Client: Which surface of the target does my binder cover? The target is a PIN domain-containing protein from Hyphomicrobiales, the binder is a nanobody, and both are numbered straight along the chain.
Target sequence: MRLLLDTHVAIWTLTAPSRVAPHVFESIGDADNTVLVSAVAVWEIAIKHRLGRPDGPPFSGNEAIGHFQTAGFSLLDVTAGHAAMVERLPPIHADPFDRLMLAQAIMENLQLVTYDRHLARYDVALLTWS
Starting binder sequence: QVQLQESGGGLVQAGGSLRLSCATSTHISRLLVMAWFRQAPGKEREFVAVLLWRNDRTDYANSVKNRFTISRDNAKNTVYLQMNSLKPEDTAVYYCAARKSFLMSKDPEDYDNWGQGTQVTVSS

A model of the two together, with the target as the first chain:
């Protein structure tokens, strides 16, 4: 399988694995699966970490890159094509980080791993447990 | 609960070799990080080697680097420690440990699953 982790799942997998359902955690851990984290997720981490809120990411964007690579996750760049695809998404919600990762998942034929089952309203392959 | 069982310890002459085994009660891909620690009498447990299952990334204590090799066998649900060029200072009880994590650790307090240990004695 080719999995794209959303920002929360990427953070929880490293820092709070009990928040990830066992079957999802096992899929992420399976060496036969390709696991990707978008540059969009790194960007969201960097923004929120700098804000310093108590519920923000526990590491910087640069630290996140190192953690994801050490865990054996690949980083997925954002292309102009990914950005343009966002226009074709239905206007279901406004979160720009989610919408760009949804576009990437659709265009790259990735299964998006997320806690938000409402993303099933998009035409995207999901792995969720909500 | 994960059960870990070490075997393969014993008495060996300096310069000799041993292979330790750590059998698990769970398929090894579920135990994402596996490690070996050792404890000599009167000392604290010290890190020996660690393996991340997903990408076969390994790390070693400096004192055992290039002499010891951690490896795995998926079919047998087993992790190994190949110990070559053994020295008297390698004498200790060897423990295998596991954690469900994507991050390797050299800190014994980060591990919640431990075996009972196997004695390794290296004589001059």
């Amino acid at each position: 399988m080719r999995l794209l982790l959303d920002t929360h799942v990427a953070i929880w997998t490293l820092t709070a694995p009990s928040r990830v359902a066992p079957h999802v955690f096992e899929s992420i851990g399976d060496a036969d699966n390709t696991v990707l984290v978008s540059a969009v997720a790194v960007w969201e981490i960097a923004i929120k970490h700098r804000l310093g809120r108590p519920d923000g990411p526990p590491f910087s964007g640069n630290e996140a890159i190192g953690h994801f690579q050490t865990a054996g996750f690949s980083l997925l760049d954002v292309t102009a094509g990914h950005a343009a695809m966002v226009e074709r998404l239905p206007p279901i919600h406004a979160d720009p980080f989610d919408r760009l990762m949804l576009a990437q998942a659709i265009m790259e034929n990735l299964q998006l791993v997320t806690y938000d089952r409402h993303l099933a309203r998009y035409d995207v392959a999901l792995l969720t447990w909500s | 609960q994960v059960q870990l069982q070490e075997s393969g310890g014993g008495l060996v002459q300096a310069g000799g070799s041993l292979r330790l085994s750590c059998a698990t009660s769970t398929h090894i891909s579920r135990l994402l990080v596996m490690a070996w620690f050792r404890q000599a009498p009167g000392k604290e447990r010290e890190f020996v080697a660690v393996l991340l299952w997903r990408n076969d990334r390994t790390d070693y204590a400096n004192s055992v680097k290039n002499r010891f090799t951690i490896s795995r066998d998926n079919a047998k649900n087993t992790v190994y420690l190949q110990m070559n060029s053994l020295k008297p200072e390698d004498t200790a009880v060897y423990y295998c440990a596991a954690r469900k994590s994507f991050l390797m650790s050299k800190d014994p307090e980060d591990y919640d699953n431990w075996g009972q240990g196997t004695q390794v004695t290296v004589s001059s």

Consultant: It covers a mostly helical face with loops alongside. Target Phe25 and Gly29 lie near its middle, flanked by Thr13, Leu14, Ala71 and Phe73, with the acidic Glu26 at one side. The binder's Phe102, in CDR3, packs across much of this patch, beside Leu103 on target Leu14. In CDR2, Arg54 hydrogen-bonds to the backbone of target Asp30, Asn33 and Gly72, Asn55 does so to that of Thr70, Leu52 packs on Ala71 and Arg57 on Thr70. In CDR1, Arg30 forms a salt bridge with target Glu26, and Leu32 packs on Phe25 and Gly29. All structures and outcomes here are computed, the outcomes being inferred from how a structure prediction model rates each interface; none is measured. A variant becomes the parent sequence only if it is predicted to be better.

Client: If we introduced glutamine in place of Asn55, aspartate in place of Lys100 and isoleucine in place of Leu103, should we expect the binder to improve?

Consultant: No, the prediction is a large decline. In the parent sequence, Asn55 hydrogen-bonds to the backbone of target Thr70, Leu103 packs on Leu14, and Lys100 only grazes Pro17 and Phe25. The variant has no pose reliable enough to show new contacts. Glutamine keeps the amide but is longer, which may spoil the fit at Thr70.

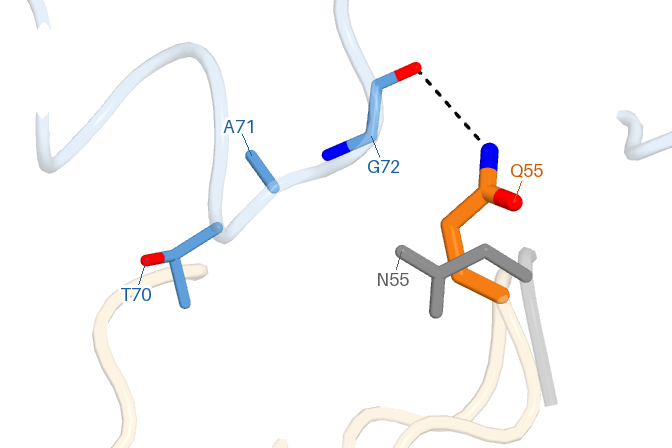
Glutamine in place of the binder's Asn55, near target Thr70, Ala71 and Gly72, with the old side chain gray, the new one orange and the target's residues blue. The close-ups each come from a single predicted structure, whose polar contacts are dashed; some don't hold up in repeat predictions, and the text doesn't count them.

Client: For my report, what is the expected effect on binding of leucine in place of Arg57, tyrosine in place of Phe102 and glycine in place of Leu103?

Consultant: Expected to diminish binding, by a wide margin. Arg57 packs on target Thr70, Phe102 on Thr13, Phe25, Ile28, Gly29, Ala71 and Phe73, and Leu103 on Leu14. What replaces those contacts cannot be read with confidence. Glycine has no side chain to pack on Leu14, a probable part of the loss.

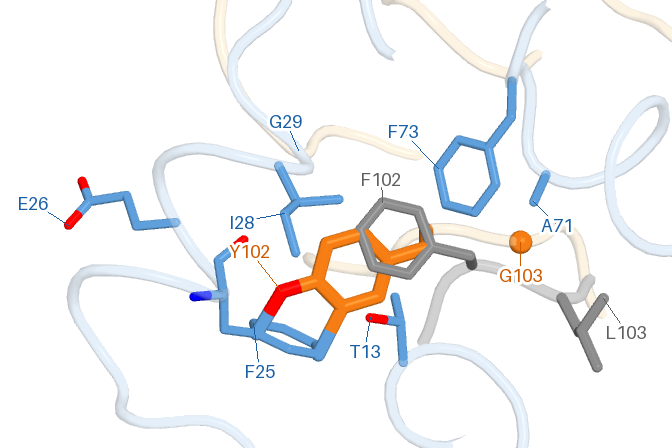
Tyrosine in place of Phe102 and glycine in place of Leu103, near target Phe25, Ile28, Gly29 and Phe73.

Client: Is the variant with isoleucine in place of Leu32, phenylalanine in place of Ser101 and valine in place of Leu103 an upgrade over the parent sequence?

Consultant: No, it's a predicted downgrade, clear but not among the largest. Leu32 packs on target Phe25 and Gly29, Leu103 packs on Leu14, and Ser101 makes only slight contact with Phe25. All three newcomers are hydrophobic, so the contacts offer no obvious explanation, and the variant's own pose is too uncertain to help.

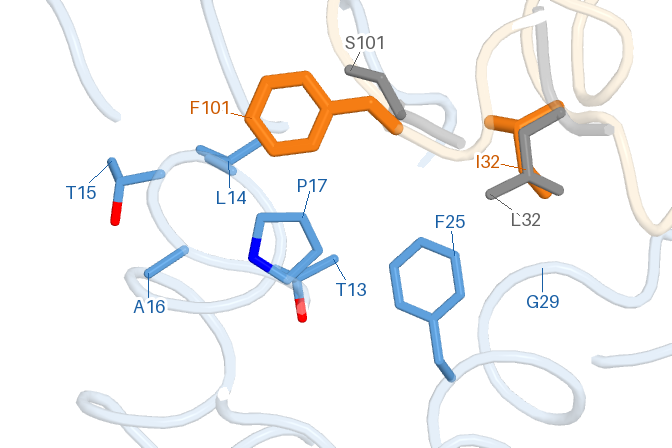
Isoleucine in place of Leu32 and phenylalanine in place of Ser101, near target Leu14, Pro17, Phe25 and Gly29.

Client: Estimate whether serine in place of Arg30, glutamate in place of Arg54 and serine in place of Arg57 improves, impairs or maintains binding.

Consultant: Likely impairs it, with a large predicted drop. Arg30 pairs with target Glu26, Arg54 hydrogen-bonds to the backbone of Asp30, Asn33 and Gly72 while packing on Val35, and Arg57 packs on Thr70. Three positive charges vanish and one negative charge arrives beside an acidic residue, which plausibly weakens the interface. The model settles on no dependable replacement contacts.

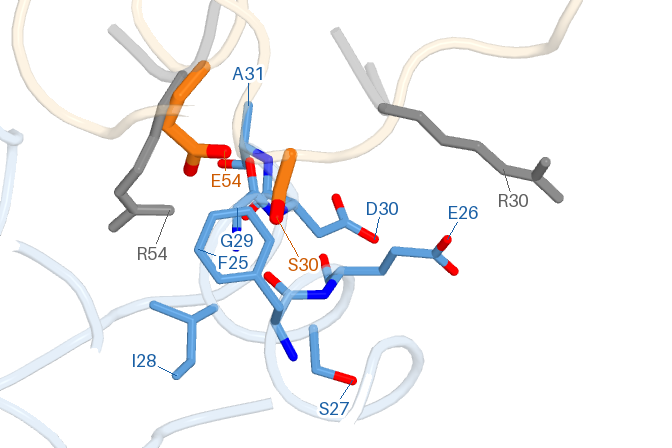
Serine in place of Arg30 and glutamate in place of Arg54, laid onto the earlier design's pose near target Glu26, Gly29 and Asp30.

Client: Does the trio of isoleucine in place of Val33, leucine in place of Arg54 and glycine in place of Asp56 help or hurt?

Consultant: It hurts, by a plain margin in the prediction. Val33 and Asp56 have no steady contact with the target, whereas Arg54 holds several backbone groups. Leucine's side chain cannot hydrogen-bond, so losing that network is a reasonable suspect, though the uncertain pose leaves the other two substitutions unresolved.

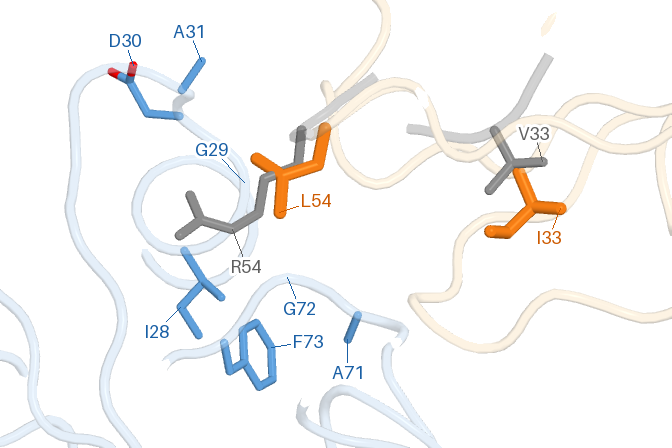
Isoleucine in place of Val33 and leucine in place of Arg54, near target Asp30, Ala71, Gly72 and Phe73.

Client: If we introduced leucine in place of Arg54, glutamine in place of Asn55 and valine in place of Ser101, should we expect an improvement?

Consultant: No, expect a large decline, according to the model. Arg54 and Asn55 together supply the parent sequence's hydrogen bonds to target backbone at Asp30, Asn33, Thr70 and Gly72. Changing both probably disturbs that whole edge. Ser101 has little to lose, touching Phe25 only lightly, and no new contacts can be trusted.

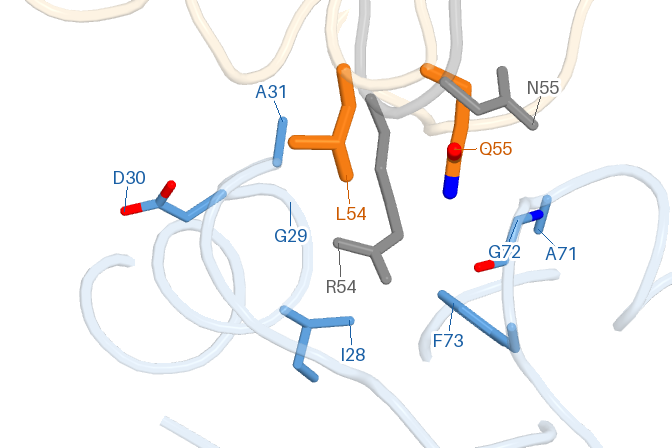
Leucine in place of Arg54 and glutamine in place of Asn55, laid onto the earlier design's pose near target Asp30, Ala71 and Gly72.

Client: A short answer for my report, please: what is the expected effect of leucine in place of Arg54, isoleucine in place of Phe102 and isoleucine in place of Leu103?

Consultant: Expected to diminish binding strongly. Phe102 spreads over target Phe25, Ile28 and Phe73 among others, Leu103 packs on Leu14, and Arg54 grips the backbone nearby. Isoleucine is hydrophobic but lacks an aromatic ring, so it may cover less of the patch. With no well-defined pose, the three effects cannot be separated.

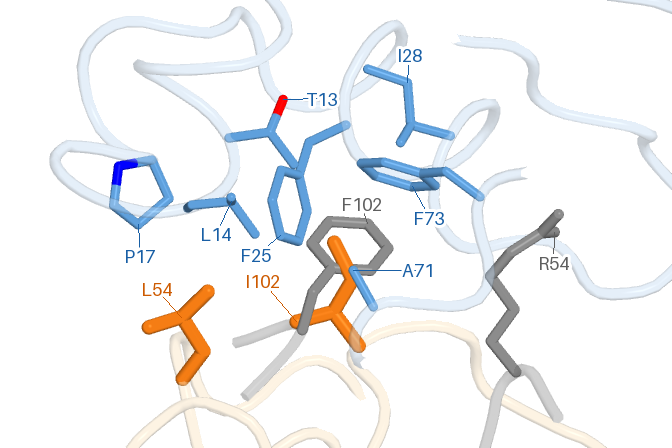
Leucine in place of Arg54 and isoleucine in place of Phe102, near target Thr13, Phe25, Ile28 and Phe73.

Client: Is serine in place of Arg57, valine in place of Lys100 and histidine in place of Phe102 an upgrade over the parent sequence?

Consultant: No, it's a downgrade by prediction, of plain size. Arg57 loses its place on target Thr70, Lys100 its light touch on Pro17 and Phe25, and Phe102 its broad hydrophobic packing. Histidine is aromatic but more polar than phenylalanine, perhaps a poorer match for that patch. The model gives no firm picture of the altered interface.

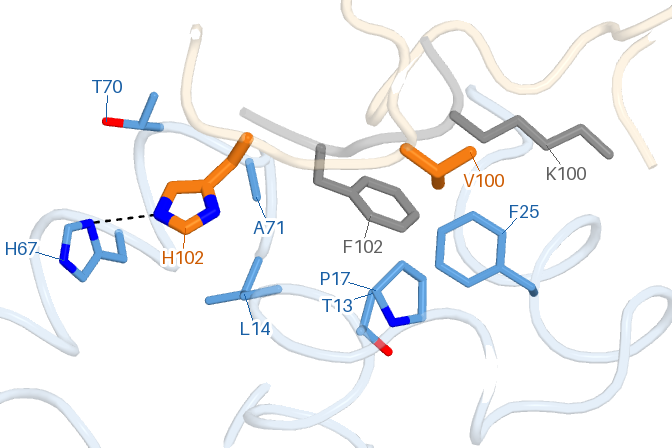
Valine in place of Lys100 and histidine in place of Phe102, near target Thr13, Pro17, Phe25 and Ala71.

Client: Estimate the effect of isoleucine in place of Leu52, lysine in place of Arg54 and serine in place of Phe102.

Consultant: Likely impairs binding, and the predicted loss is large. Leu52 packs on target Ala71, Arg54 binds backbone at Asp30, Asn33 and Gly72, and Phe102 covers the central patch. Serine is small and polar, so it probably leaves much of that hydrophobic surface uncovered. No replacement contacts emerge clearly.

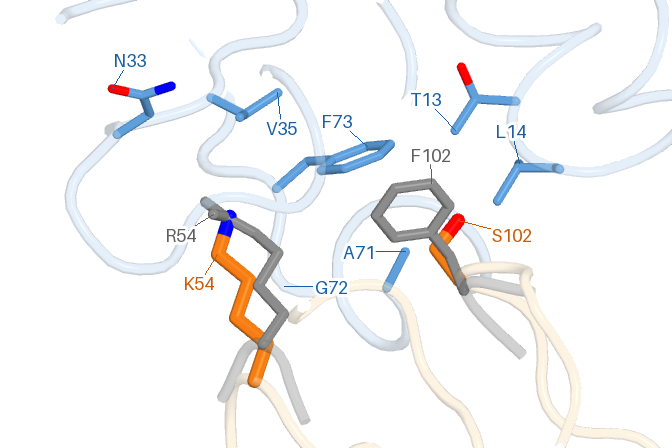
Lysine in place of Arg54 and serine in place of Phe102, near target Thr13, Asn33, Ala71 and Phe73.

Client: Do phenylalanine in place of Leu52, tyrosine in place of Arg54 and tyrosine in place of Ser101 help or hurt?

Consultant: They hurt, with a large predicted decline. Leu52 sits on target Ala71, Arg54 makes its several backbone hydrogen bonds, and Ser101 brushes Phe25. Tyrosine's single hydroxyl is unlikely to match all of arginine's bonds. Whether the added bulk at 52 or 101 also matters is unclear, since the pose is unreliable.

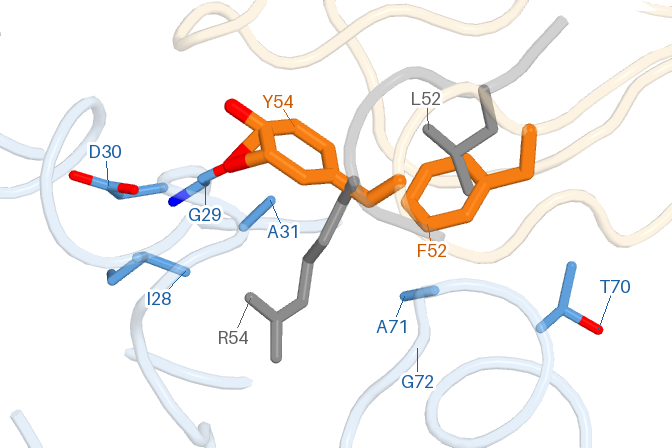
Phenylalanine in place of Leu52 and tyrosine in place of Arg54, near target Asp30, Thr70, Ala71 and Gly72.

Client: If we introduced tyrosine in place of Leu32, lysine in place of Arg54 and aspartate in place of Ser101, should the binder improve?

Consultant: No, the model points to a large decline. Leu32 packs on target Phe25 and Gly29, Arg54 reaches the backbone of Asp30, Asn33 and Gly72, and Ser101 lies lightly against Phe25. Lysine keeps the positive charge but has fewer hydrogen-bonding groups than arginine, which may be too few here. The new contacts remain undefined.

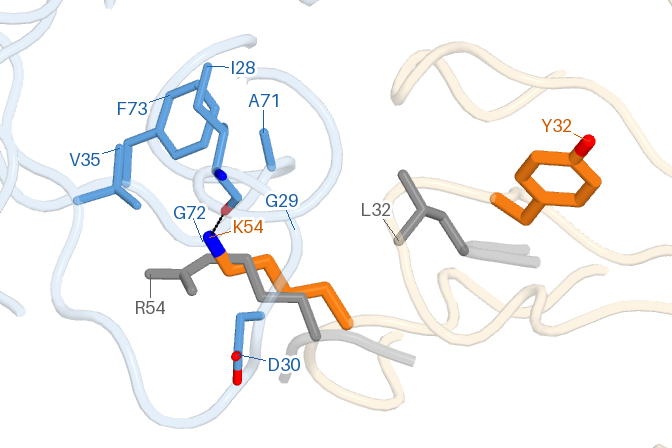
Tyrosine in place of Leu32 and lysine in place of Arg54, near target Gly29, Asp30, Gly72 and Phe73.

Client: What should my report give as the expected effect of leucine in place of Arg54, phenylalanine in place of Ser101 and serine in place of Phe102?

Consultant: Expected to diminish binding, again by a large margin. The variant places an aromatic ring at 101 while removing the one at 102, which packs on target Phe25, Ile28 and Phe73. A ring one position away probably does not substitute for it. Arg54's hydrogen bonds are also at stake, and the pose is too vague to apportion the loss.

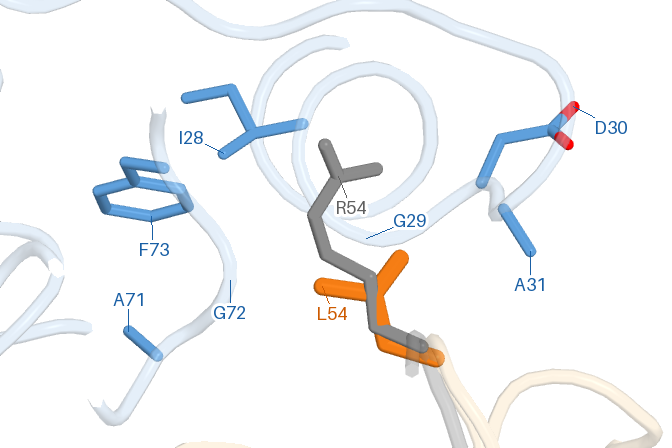
Leucine in place of Arg54, laid onto the earlier design's pose near target Asp30, Ala71, Gly72 and Phe73.

Client: Is valine in place of Arg99, arginine in place of Lys100 and arginine in place of Leu103 an upgrade over the parent sequence?

Consultant: Yes, it's a predicted upgrade, and a large one. Lys100 only grazes target Pro17 and Phe25; Arg100 hydrogen-bonds to the backbone of Pro17 and Val20 and packs on Phe25. Arg103 keeps the packing on Leu14 and adds packing and a hydrogen bond at His67. Residue 99 has no steady contact before or after. Elsewhere, Arg54 gives up its bond at Asp30 but packs on Gly29 and Phe73, and Phe102 leaves Ala71. The extra hydrogen bonds from the arginines plausibly contribute, though no share can be assigned. All three substitutions carry forward into the new parent sequence.

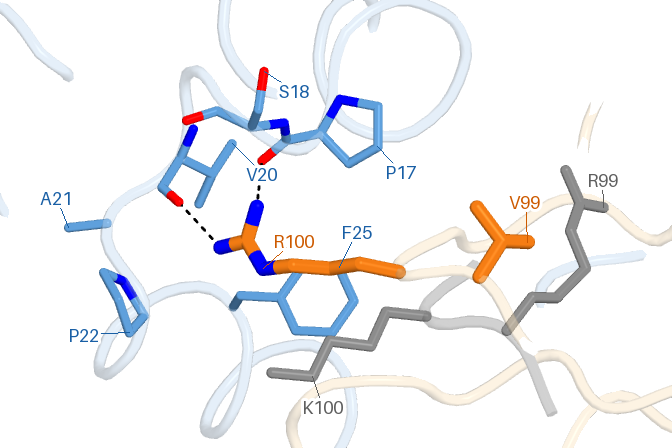
Valine in place of Arg99 and arginine in place of Lys100, near target Pro17, Val20 and Phe25.

Client: From this new parent sequence, estimate the effect of phenylalanine in place of Arg30, tryptophan in place of Leu32 and isoleucine in place of Arg100.

Consultant: Likely impairs binding, with a large predicted loss. Arg30 forms the salt bridge with target Glu26, Leu32 packs on Phe25 and Gly29, and Arg100 bonds to the backbone of Pro17 and Val20. Neither phenylalanine nor isoleucine can replace those polar links, a likely reason for the decline. The variant's pose is not dependable, and the parent sequence stays.

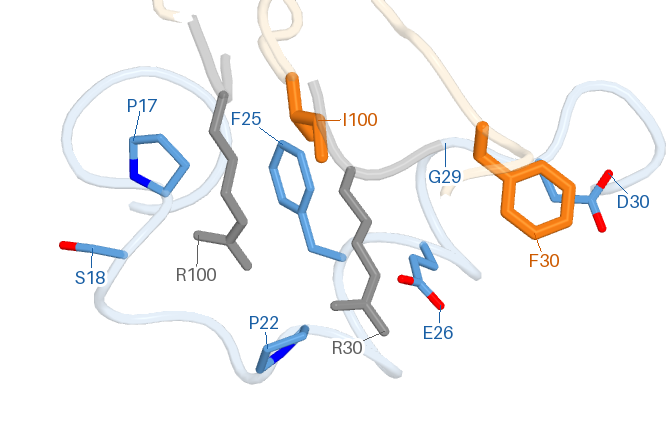
Phenylalanine in place of Arg30 and isoleucine in place of Arg100, near target Pro17, Phe25, Glu26 and Gly29.

Client: Does combining glutamine in place of Leu32, methionine in place of Ser101 and serine in place of Lys106 help or hurt?

Consultant: It helps, by a plain predicted margin, and becomes the parent sequence. Gln32 still packs on target Phe25 but no longer on Gly29. Met101 makes only light contact, now with Thr13, Leu14 and Phe25, and residue 106 touches nothing steadily before or after. Elsewhere, Arg54 gains a hydrogen bond to the backbone of Ala71, Phe102 gains a backbone-to-backbone one with Thr13, and Arg100 loses its bond at Val20. These direct contacts do not clearly explain the gain.

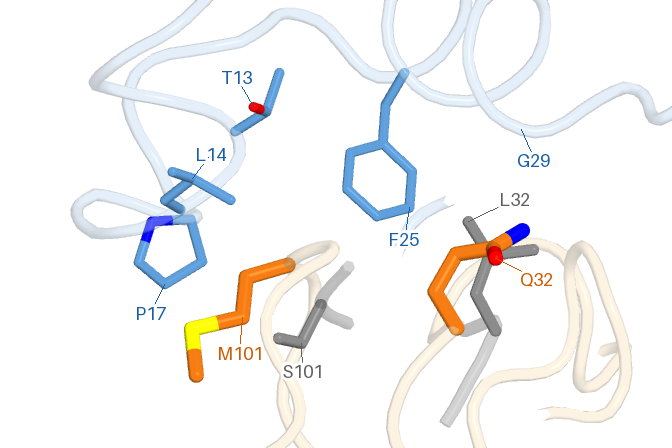
Glutamine in place of Leu32 and methionine in place of Ser101, near target Thr13, Leu14, Phe25 and Gly29.

Client: Which sequence stands as the best overall?

Consultant: This last variant does, carrying Gln32, Val99, Arg100, Met101, Arg103 and Ser106. It is predicted to be far better than the starting design, with moderate confidence in its interface.
Final binder sequence: QVQLQESGGGLVQAGGSLRLSCATSTHISRLQVMAWFRQAPGKEREFVAVLLWRNDRTDYANSVKNRFTISRDNAKNTVYLQMNSLKPEDTAVYYCAAVRMFRMSSDPEDYDNWGQGTQVTVSS

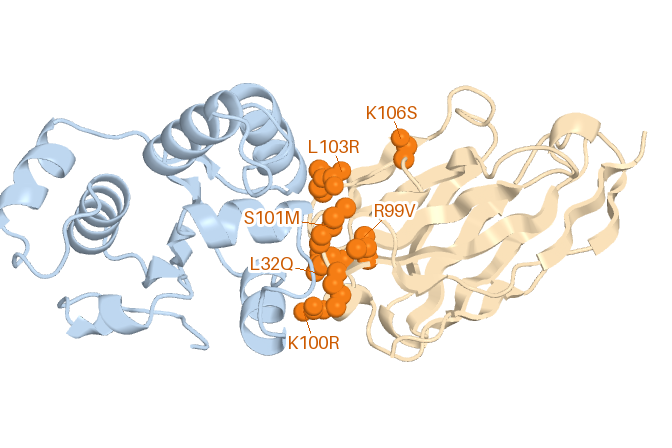
The whole final complex, with the target pale blue, the binder pale orange and the side chains that differ from the start shown as orange spheres.

Client: What does this target want from a binder?

Consultant: The predictions favor a large, purely hydrophobic aromatic at 102, where phenylalanine covers target Phe25, Ile28 and Phe73; variants with tyrosine, histidine, isoleucine or serine there all decline. They favor arginine at 54, bonding to exposed backbone around Asn33, Ala71 and Gly72; leucine, lysine, glutamate and tyrosine all appear in declining variants. Arginine also looks suited to 100, by Pro17 and Phe25, and to 103, by Leu14 and His67.

Keeping Arg30 opposite target Glu26, Asn55 at Thr70 and Leu52 on Ala71 is the cautious choice. Position 32 accepts glutamine in the best design, while isoleucine, tyrosine and tryptophan occur only in declining variants. Position 101 is harder to read: methionine appears in a gain, but phenylalanine, tyrosine, valine and aspartate in losses.

So avoid giving up the arginine hydrogen bonds or shrinking the aromatic at 102. Every variant changes three residues at once, so these are leanings for each position, not isolated effects.